# Side-chain changes in a nanobody against a HIT domain protein

The target is a HIT domain-containing protein from Chloroflexota.

Target sequence: MFEHLNSILPVNRLYETSLLLAFYHPKPVYPIHILIVPKKAIRDLARLADQPDLYRSELMEDVLRCVREMVFRMNLEKLGYRLIVNGGSYQEVGELHFHLVSGEHSPK

Starting nanobody, numbered sequentially along the chain: QVQLVESGGGLVQAGGSLRLSCAASGFTVSDYFMGWYRQAPGKQRELVAAITSDGSTDYGDSVKGRFTISRGNAKNTVYLQMNSLSVEDTAVYYCARLFGFPPLNLRGVVAFYWGQGTQVTVSS

Backbone model:
């Protein structure tokens, strides 16, 4: 049974630009767990360096603006936060994405 | 610009079959997880079939064995073959581009984009 999928509505779009979308992780392991996902399929952080200079710089500016907005909106300066990008064997999904997290990690 | 256009819906007698198509533009379907959702009147949208970028498939229990998701990479199209249809299959069917985790993470798929949907009506 797809219980998680039976109630899926369009994601709550916390932040969106022409280049990325940010939304809550569907299976959070932190009290605040946001995914920031480029709209273009890029395999990993290292492959981002192979993208055209303008695209790369605009995407990373959008990531930083997204982080700033979430930090402000959710009071993360007080709570603390990490921005994580997993690579290599740590990367679970073969599409580049960032985690903006706050609070203690909870094992599944 | 990402677009998903569903087609192939219509009126069909119970026990019959339909094949839905989803033409995608603005991205390559084989690079992403893709899925079919449906929404029956008064019900929430539910995922009925998904295909991963590497071609693995999964199905909702109510359609397993009757529905088959596939893709035609040369046509950048995703298909849903629906067999042995019943009145309970009446719904608007939506094609979606998904972001998701491999088999252990299929519960965590998230729809980025949806098409406008195609109506399937099964009459008894």
């Amino acid at each position: 049974m797809f219980e998680h999928l039976n109630s899926i509505l369009p994601v709550n779009r916390l932040y969106e630009t022409s280049l990325l979308l940010a939304f809550y992780h569907p299976k959070p392991v932190y009290p605040i767990h946001i995914l920031i996902v480029p709209k273009k399929a890029i395999r990993d952080l290292a492959r981002l360096a192979d993208q055209p200079d303008l695209y790369r710089s605009e995407l990373m500016e959008d990531v930083l603006r997204c982080v700033r907005e979430m930090v402000f909106r959710m009071n993360l300066e007080k709570l603390g936060y990490r921005l994580i990008v997993n690579g290599g064997s740590y990367q679970e999904v073969g599409e580049l994405h960032f985690h903006l997290v706050s609070g203690e990690h909870s094992p599944k | 610009q990402v677009q998903l256009v569903e087609s192939g819906g219509g009126l069909v007698q119970a026990g019959g079959s339909l094949r839905l198509s989803c033409a995608a533009s603005g991205f390559t379907v084989s690079d992403y997880f893709m899925g079919w959702y449906r929404q029956a009147p008064g019900k929430q949208r539910e995922l009925v079939a998904a295909i991963t970028s590497d071609g693995s498939t999964d199905y909702g229990d109510s359609v397993k064995g009757r529905f088959t998701i596939s893709r035609g990479n040369a046509k950048n199209t995703v298909y849903l073959q629906m067999n042995s249809l019943s009145v309970e299959d009446t719904a608007v069917y939506y094609c979606a581009r998904l972001f998701g985790f491999p088999p252990l993470n299929l519960r965590g798929v998230v729809a980025f984009y949806w098409g406008q949907g195609t109506q399937v009506t099964v009459s008894s």

All structures and effects on binding come from computer predictions rather than measurements.

## CDR1 and the flanks of CDR3

What happens when Y32V puts a smaller side chain into the nanobody's CDR1?

Result: Predicted affinity increases greatly. The starting design has no reliably modelled position on the target, whereas this candidate settles with Val32 grazing target Ala41 and Glu95. Since valine contributes so little contact, the benefit may come from removing the bulky ring. This candidate becomes the parent sequence, on which further changes are made.

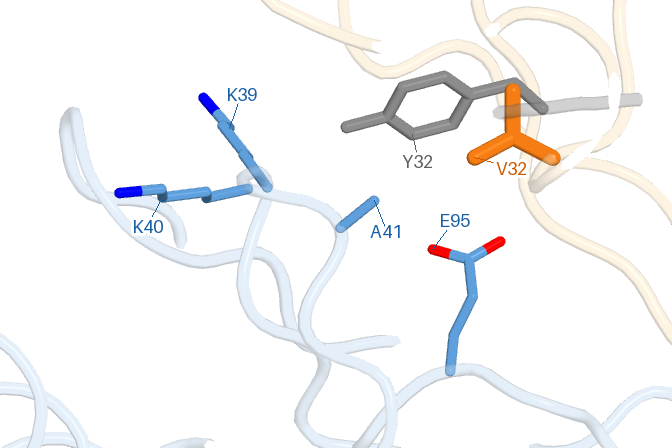
Y32V near target Lys39, Lys40, Ala41 and Glu95, with the old side chain gray, the new one orange and target residues blue. These views use one predicted model apiece and draw its polar contacts as dashes; the text goes by what most predictions agree on, which may be fewer bonds.

What does a larger side chain in CDR3, L98W, do?

Result: The change is predicted to weaken binding sharply. Binder Leu98 only brushes target Glu95, yet with tryptophan no dependable complex emerges. The large ring may disturb the loop's shape, and leucine stays.

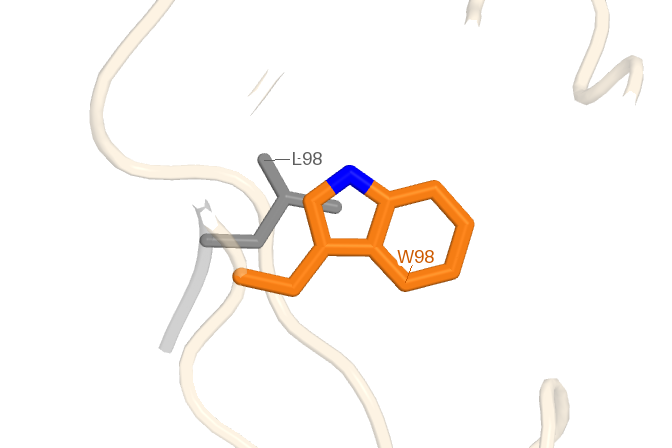
L98W, with no target residue near enough to be drawn.

How do G108L and F112I, farther along CDR3, fare together?

Result: This candidate is a better predicted binder and becomes the parent sequence. Where Gly108 skimmed target Pro26, Leu108 rests against Pro26 and Lys27. Ile112 keeps phenylalanine's contacts with target Leu21, Val37 and Lys39, adding Phe23 and a backbone hydrogen bond to Arg13. As the nanobody shifts, its Arg97 bonds to the backbone of target Pro38, while its Phe99 and Tyr113 reach Leu35 and Lys39, respectively. Either change, or both, could be responsible.

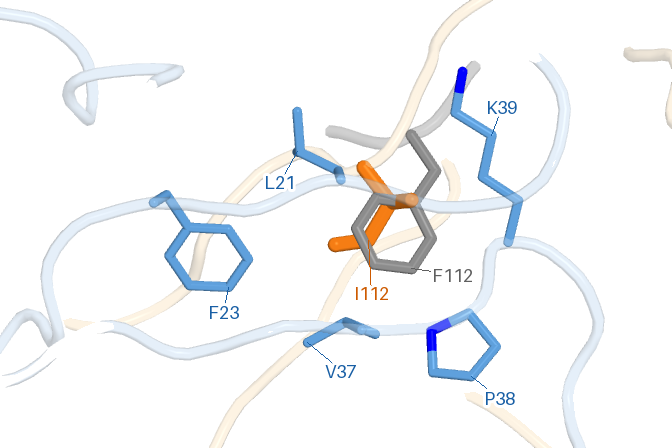
F112I among target Leu21, Phe23, Val37, Pro38 and Lys39.

## CDR3 and the surface around target Val93

What if F99N and G100S make the loop more polar?

Result: Predicted affinity falls steeply, and the nanobody's placement becomes uncertain. In the parent sequence, Phe99 lies against target Leu35, Val37, Val93, Glu95 and His97, while Gly100 just reaches Val93. Asparagine probably covers this largely nonpolar patch poorly, though serine may also restrict the backbone.

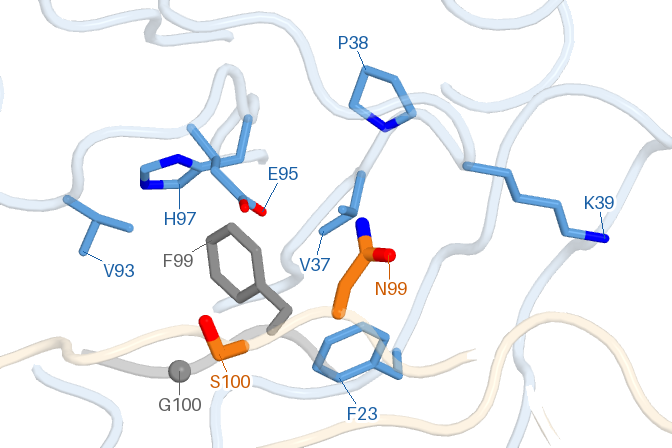
F99N and G100S near target Phe23, Val37, Val93, Glu95 and His97.

What follows from pairing a charge reversal, R97E, with F101T?

Result: The candidate is expected to be a much weaker binder, with no clear docking arrangement. Binder Arg97 had formed a salt bridge with target Glu95 and hydrogen bonds to the backbone of Pro38 and Lys39. Glutamate cannot donate those bonds and may repel Glu95. Threonine meanwhile removes the ring that lay on target His25, Leu35 and Val93, so both changes are suspects.

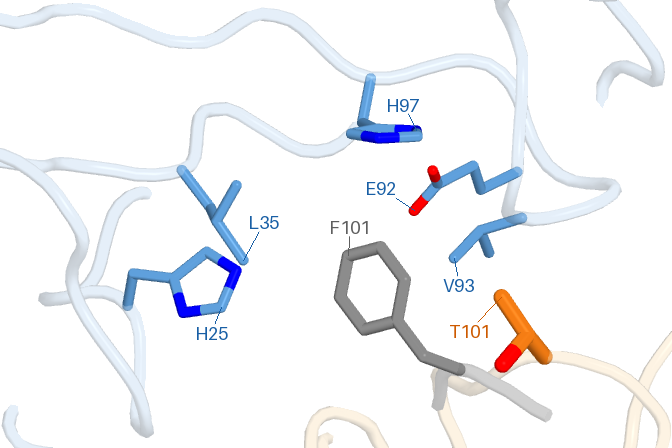
F101T beside target His25, Leu35, Glu92, Val93 and His97.

And if position 101 changes alone, as F101N?

Result: This is predicted to weaken binding greatly. Asn101 merely grazes target Val93 and Gly94, giving up the ring's packing. The nanobody moves, and although its Tyr113 meets target Arg13, it loses the bonds from Arg97 to Pro38 and Ala111 to Arg13, along with Ile112's contact with Val37. Phe101 thus appears to help seat the whole loop.

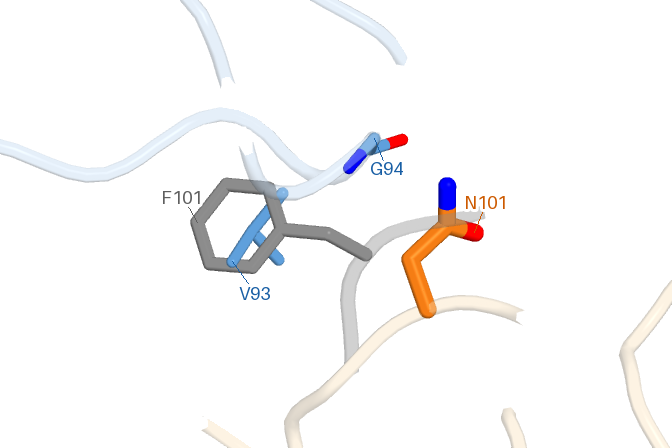
F101N near target Val93 and Gly94, with the old binder overlaid on the new pose.

How does the interface respond to G100W with V110E?

Result: Predicted affinity drops sharply, and no convincing complex forms. Binder Val110 had nestled against target Val11 and Phe23, nonpolar neighbours likely to disfavor a charge. Tryptophan may also crowd the spot where Gly100 approached target Val93, and the two effects cannot be separated.

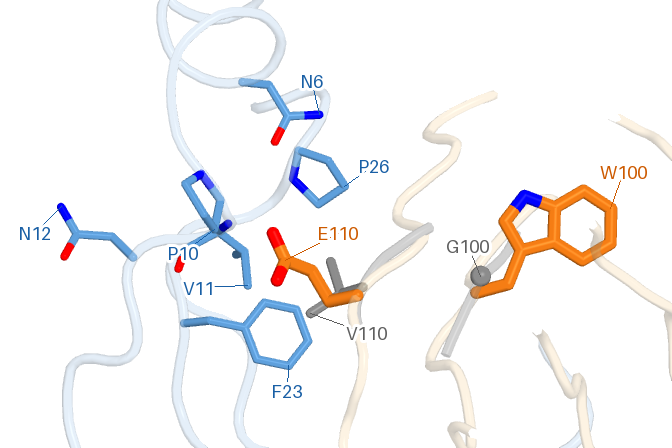
V110E and G100W overlaid on the parent's pose, near target Asn6, Val11, Phe23 and Pro26.

What about L98N, which changes polarity at a similar size?

Result: The candidate is a poorer predicted binder. Asn98 brushes target Glu95 just as leucine does, so the effect seems indirect. Binder Phe99 loses target Leu35, Phe101 trades Val93 for Phe23 and Pro26, and Ala111 loses its bond to Arg13, although framework Leu47 gains target Ser7. Leu98 may help position its neighbours, which would also fit the tryptophan result.

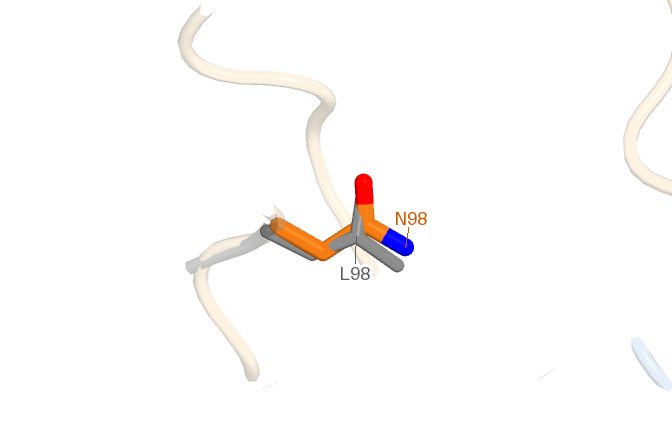
L98N, with no target residue within drawing distance.

## Binder position 99 and the strand bearing target Val37

What difference does one hydroxyl group make, in F99Y?

Result: Predicted affinity decreases greatly. Tyr99 retains most of phenylalanine's contacts, exchanges target Glu95 for Phe23 and even hydrogen-bonds to His97, while binder Ile112 loses target Leu21. These contacts hardly explain so large a loss, though the cost of burying a hydroxyl is one possibility.

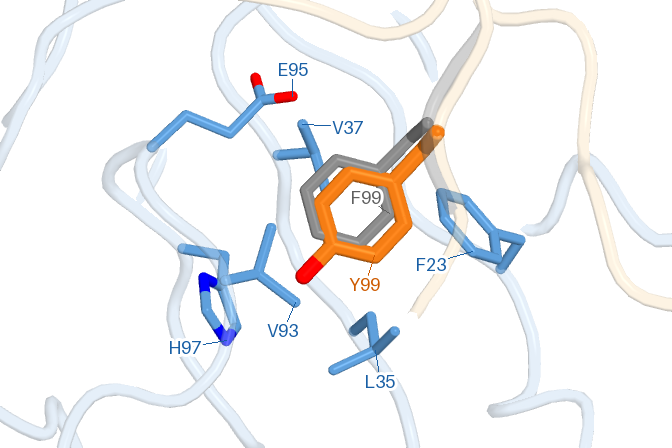
F99Y among target Phe23, Leu35, Val37, Val93, Glu95 and His97.

Where does replacing two rings, through F99L and Y113Q, lead?

Result: The pair is predicted to weaken binding. Leu99 keeps target Val37, Val93 and Glu95 but misses Leu35 and His97, and Gln113 only skims Lys39, where tyrosine packed. The shifted nanobody gains contacts with target Pro26 and Glu92 but loses both backbone bonds to Arg13. Reduced coverage at either position could contribute.

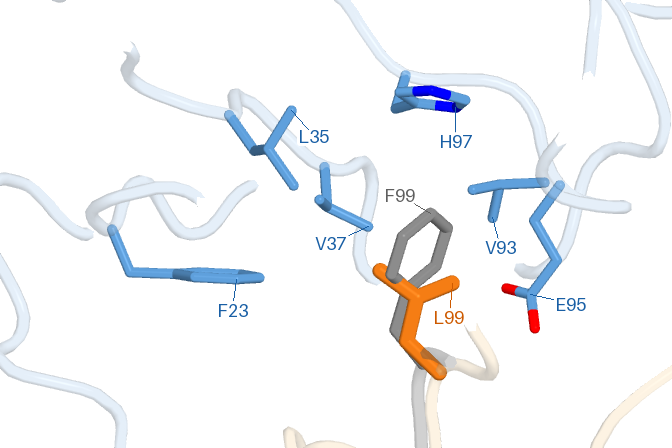
F99L facing target Phe23, Leu35, Val37, Val93, Glu95 and His97.

How does F99T fare alongside V110M?

Result: This is a far poorer predicted binder, lacking a well-defined position on the target. Threonine is probably too small to span Phe99's patch, while flexible methionine may fit target Val11 and Phe23 less neatly than Val110.

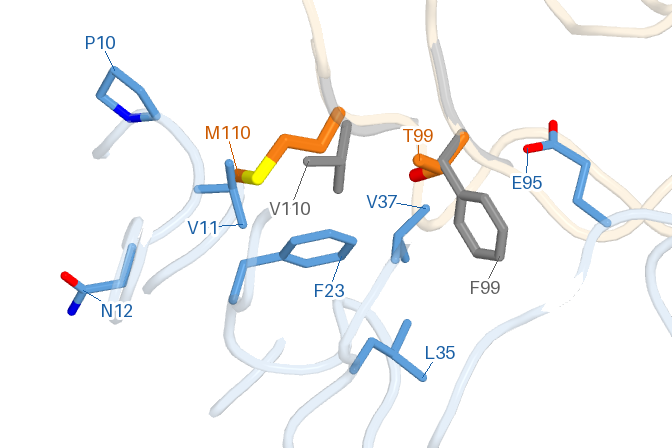
F99T and V110M overlaid on the parent's pose, near target Val11, Phe23, Leu35 and Val37.

What happens with two small nonpolar replacements, F99V and P102A?

Result: Binding is predicted to weaken substantially. Val99 reaches only target Val37, whereas Ala102 preserves proline's light touch on Glu92 and Val93. The nanobody shifts, losing the bonds from its Arg97 to Pro38 and its Ala111 to Arg13. The contacts point toward the missing ring, but losing proline's rigidity could matter too.

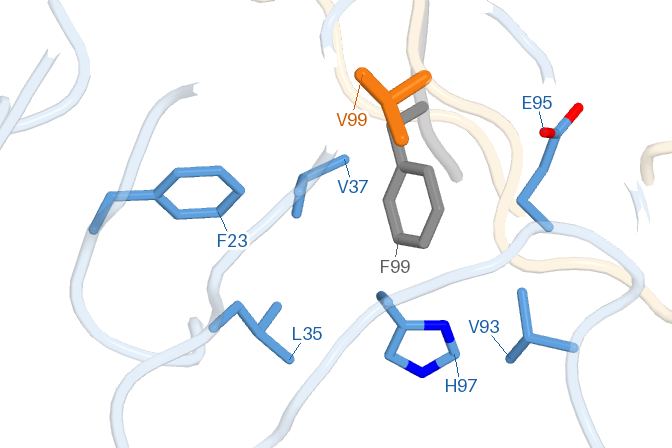
F99V with target Phe23, Leu35, Val37, Val93, Glu95 and His97.

And what of R97L combined with F99M?

Result: Predicted affinity is much lower, and the complex cannot be modelled with confidence. Leu97 cannot reproduce arginine's salt bridge to target Glu95 or its hydrogen bonds. Met99 remains hydrophobic but lacks a flat aromatic face, so either change might unseat the loop.

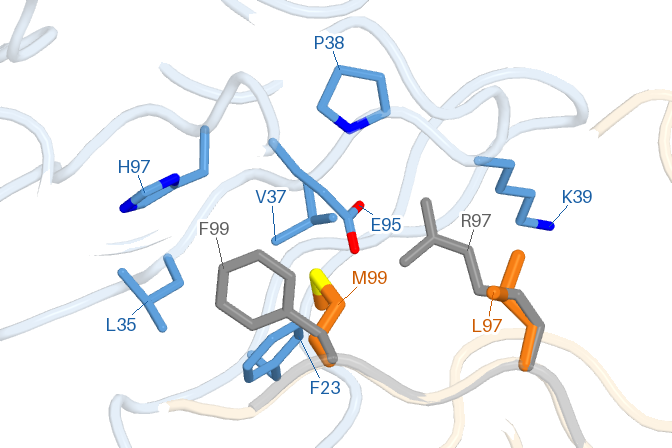
F99M and R97L overlaid on the parent's pose, near target Val37, Pro38, Lys39 and Glu95.

## CDR1 beside target Ala41, together with CDR3

What if V32Y restores the original tyrosine while R107D reverses a charge?

Result: The candidate is expected to be a much weaker binder. Tyr32 presses more fully on target Ala41 and Glu95, while Asp107 loses arginine's faint contacts with Asn6 and Ser7. Binder Arg97 gains target Ala41 but loses its bond to Pro38, and Ile112 lets go of Arg13 and Leu21. Extra local packing may come at CDR3's expense.

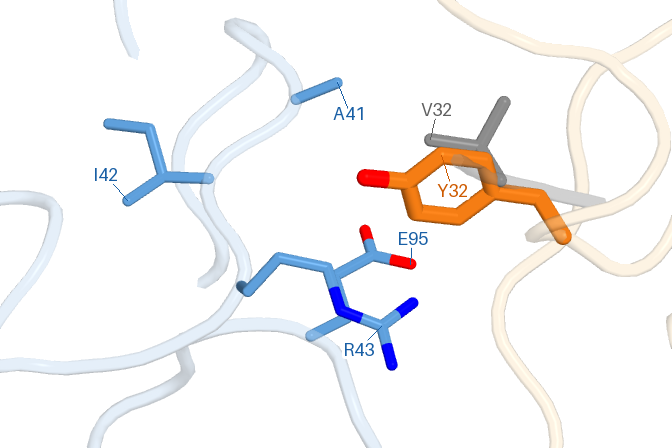
V32Y beside target Ala41, Ile42, Arg43 and Glu95.

How does V32Y behave with a different partner, P102Y?

Result: Predicted affinity again falls steeply. Tyr32 packs as before, and Tyr102 finds no lasting contact to replace proline's. New interactions include a salt bridge from binder Asp31 to target Arg43, but binder Phe101 loses Leu35, and the bonds from Arg97 to Pro38 and Ile112 to Arg13 vanish again. That repetition, together with the first candidate, suggests that Tyr32 disturbs CDR3.

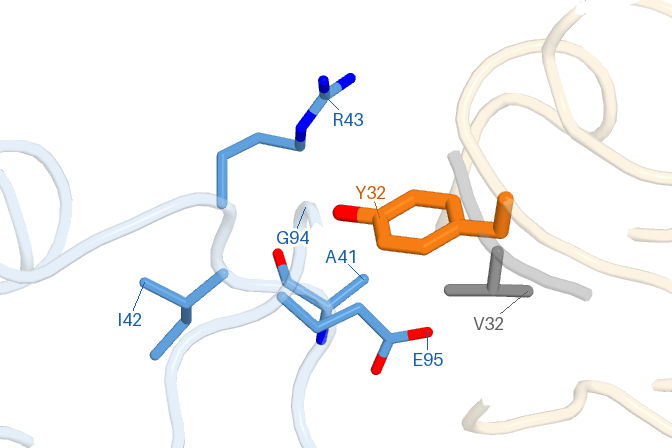
V32Y near target Ala41, Ile42, Arg43, Gly94 and Glu95.

What comes of D31W together with Y113F?

Result: The pair is predicted to strengthen binding and is carried forward. Asp31 only brushed target Ala41 and Glu95, whereas Trp31 lies against Ala41 and Arg43. An indole suits both a methyl group and an arginine side chain, and removing aspartate may ease repulsion from Glu95. Phe113 keeps tyrosine's packing on target Lys39, and framework Val2 gains Lys40. Neither change is tested alone.

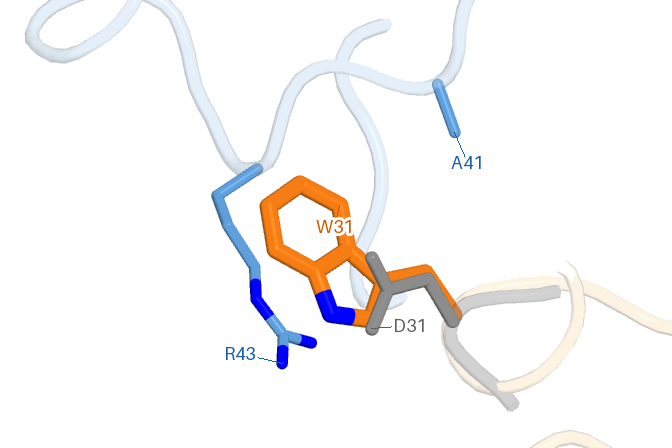
D31W next to target Ala41 and Arg43.

What do W31T and I112F do to this parent sequence?

Result: They are predicted to weaken binding greatly. Thr31 loses target Arg43 and only grazes Ala41 and Glu95. Phe112 keeps isoleucine's partners, but the nanobody shifts, gaining contacts with target Met1, Phe2 and Pro26 while its Val2 loses Lys40, its Arg97 loses Pro38 and its Phe99 loses Phe23. Lost packing at 31, added bulk at 112, or both may be responsible.

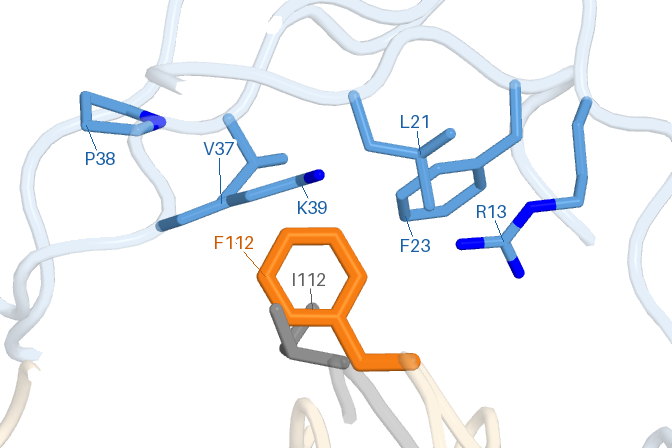
I112F among target Arg13, Leu21, Phe23, Val37, Pro38 and Lys39.

## The whole interface

The best candidate carries D31W, Y32V, G108L, F112I and Y113F. It is a far better predicted binder than the start, with a confidently modelled interface.

Final sequence: QVQLVESGGGLVQAGGSLRLSCAASGFTVSWVFMGWYRQAPGKQRELVAAITSDGSTDYGDSVKGRFTISRGNAKNTVYLQMNSLSVEDTAVYYCARLFGFPPLNLRLVVAIFWGQGTQVTVSS

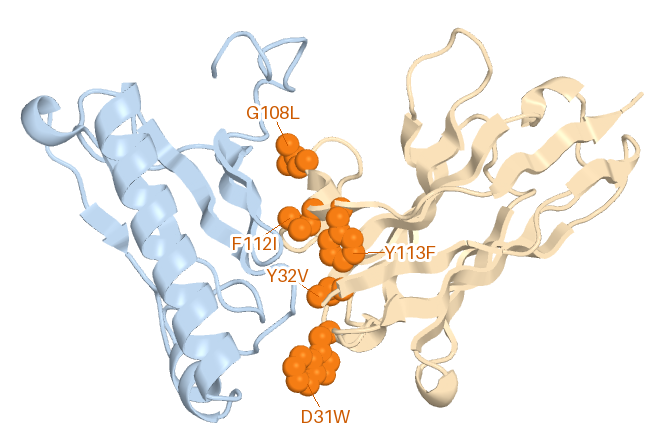
The final complex, with the target pale blue, the binder pale orange and side chains that differ from the start as orange spheres.

What, then, does this target want? The predictions favor a largely hydrophobic CDR3, with phenylalanines at 99 and 101 covering the patch around target Leu35 and Val93. Binder Val110 and Ile112 extend that cover over target Phe23, while Leu108 meets Pro26 and Lys27, and Phe113 meets Lys39. Polar anchors complete the fit: binder Arg97 engages target Glu95 and the backbone of Pro38 and Lys39, and the backbone at 111 and 112 bonds to target Arg13. In CDR1, the favored combination is a broad ring at 31 beside a small residue at 32, with framework Val2 resting on target Lys39 and Lys40.

The predictions disfavor tyrosine at 32 or 99, asparagine at 101, and tryptophan or asparagine in place of Leu98. Paired changes also argue, less directly, against shrinking Phe99 or replacing Arg97, Gly100, Pro102 or Val110. Overall, they favor added contact only where the existing CDR3 packing and hydrogen bonds survive.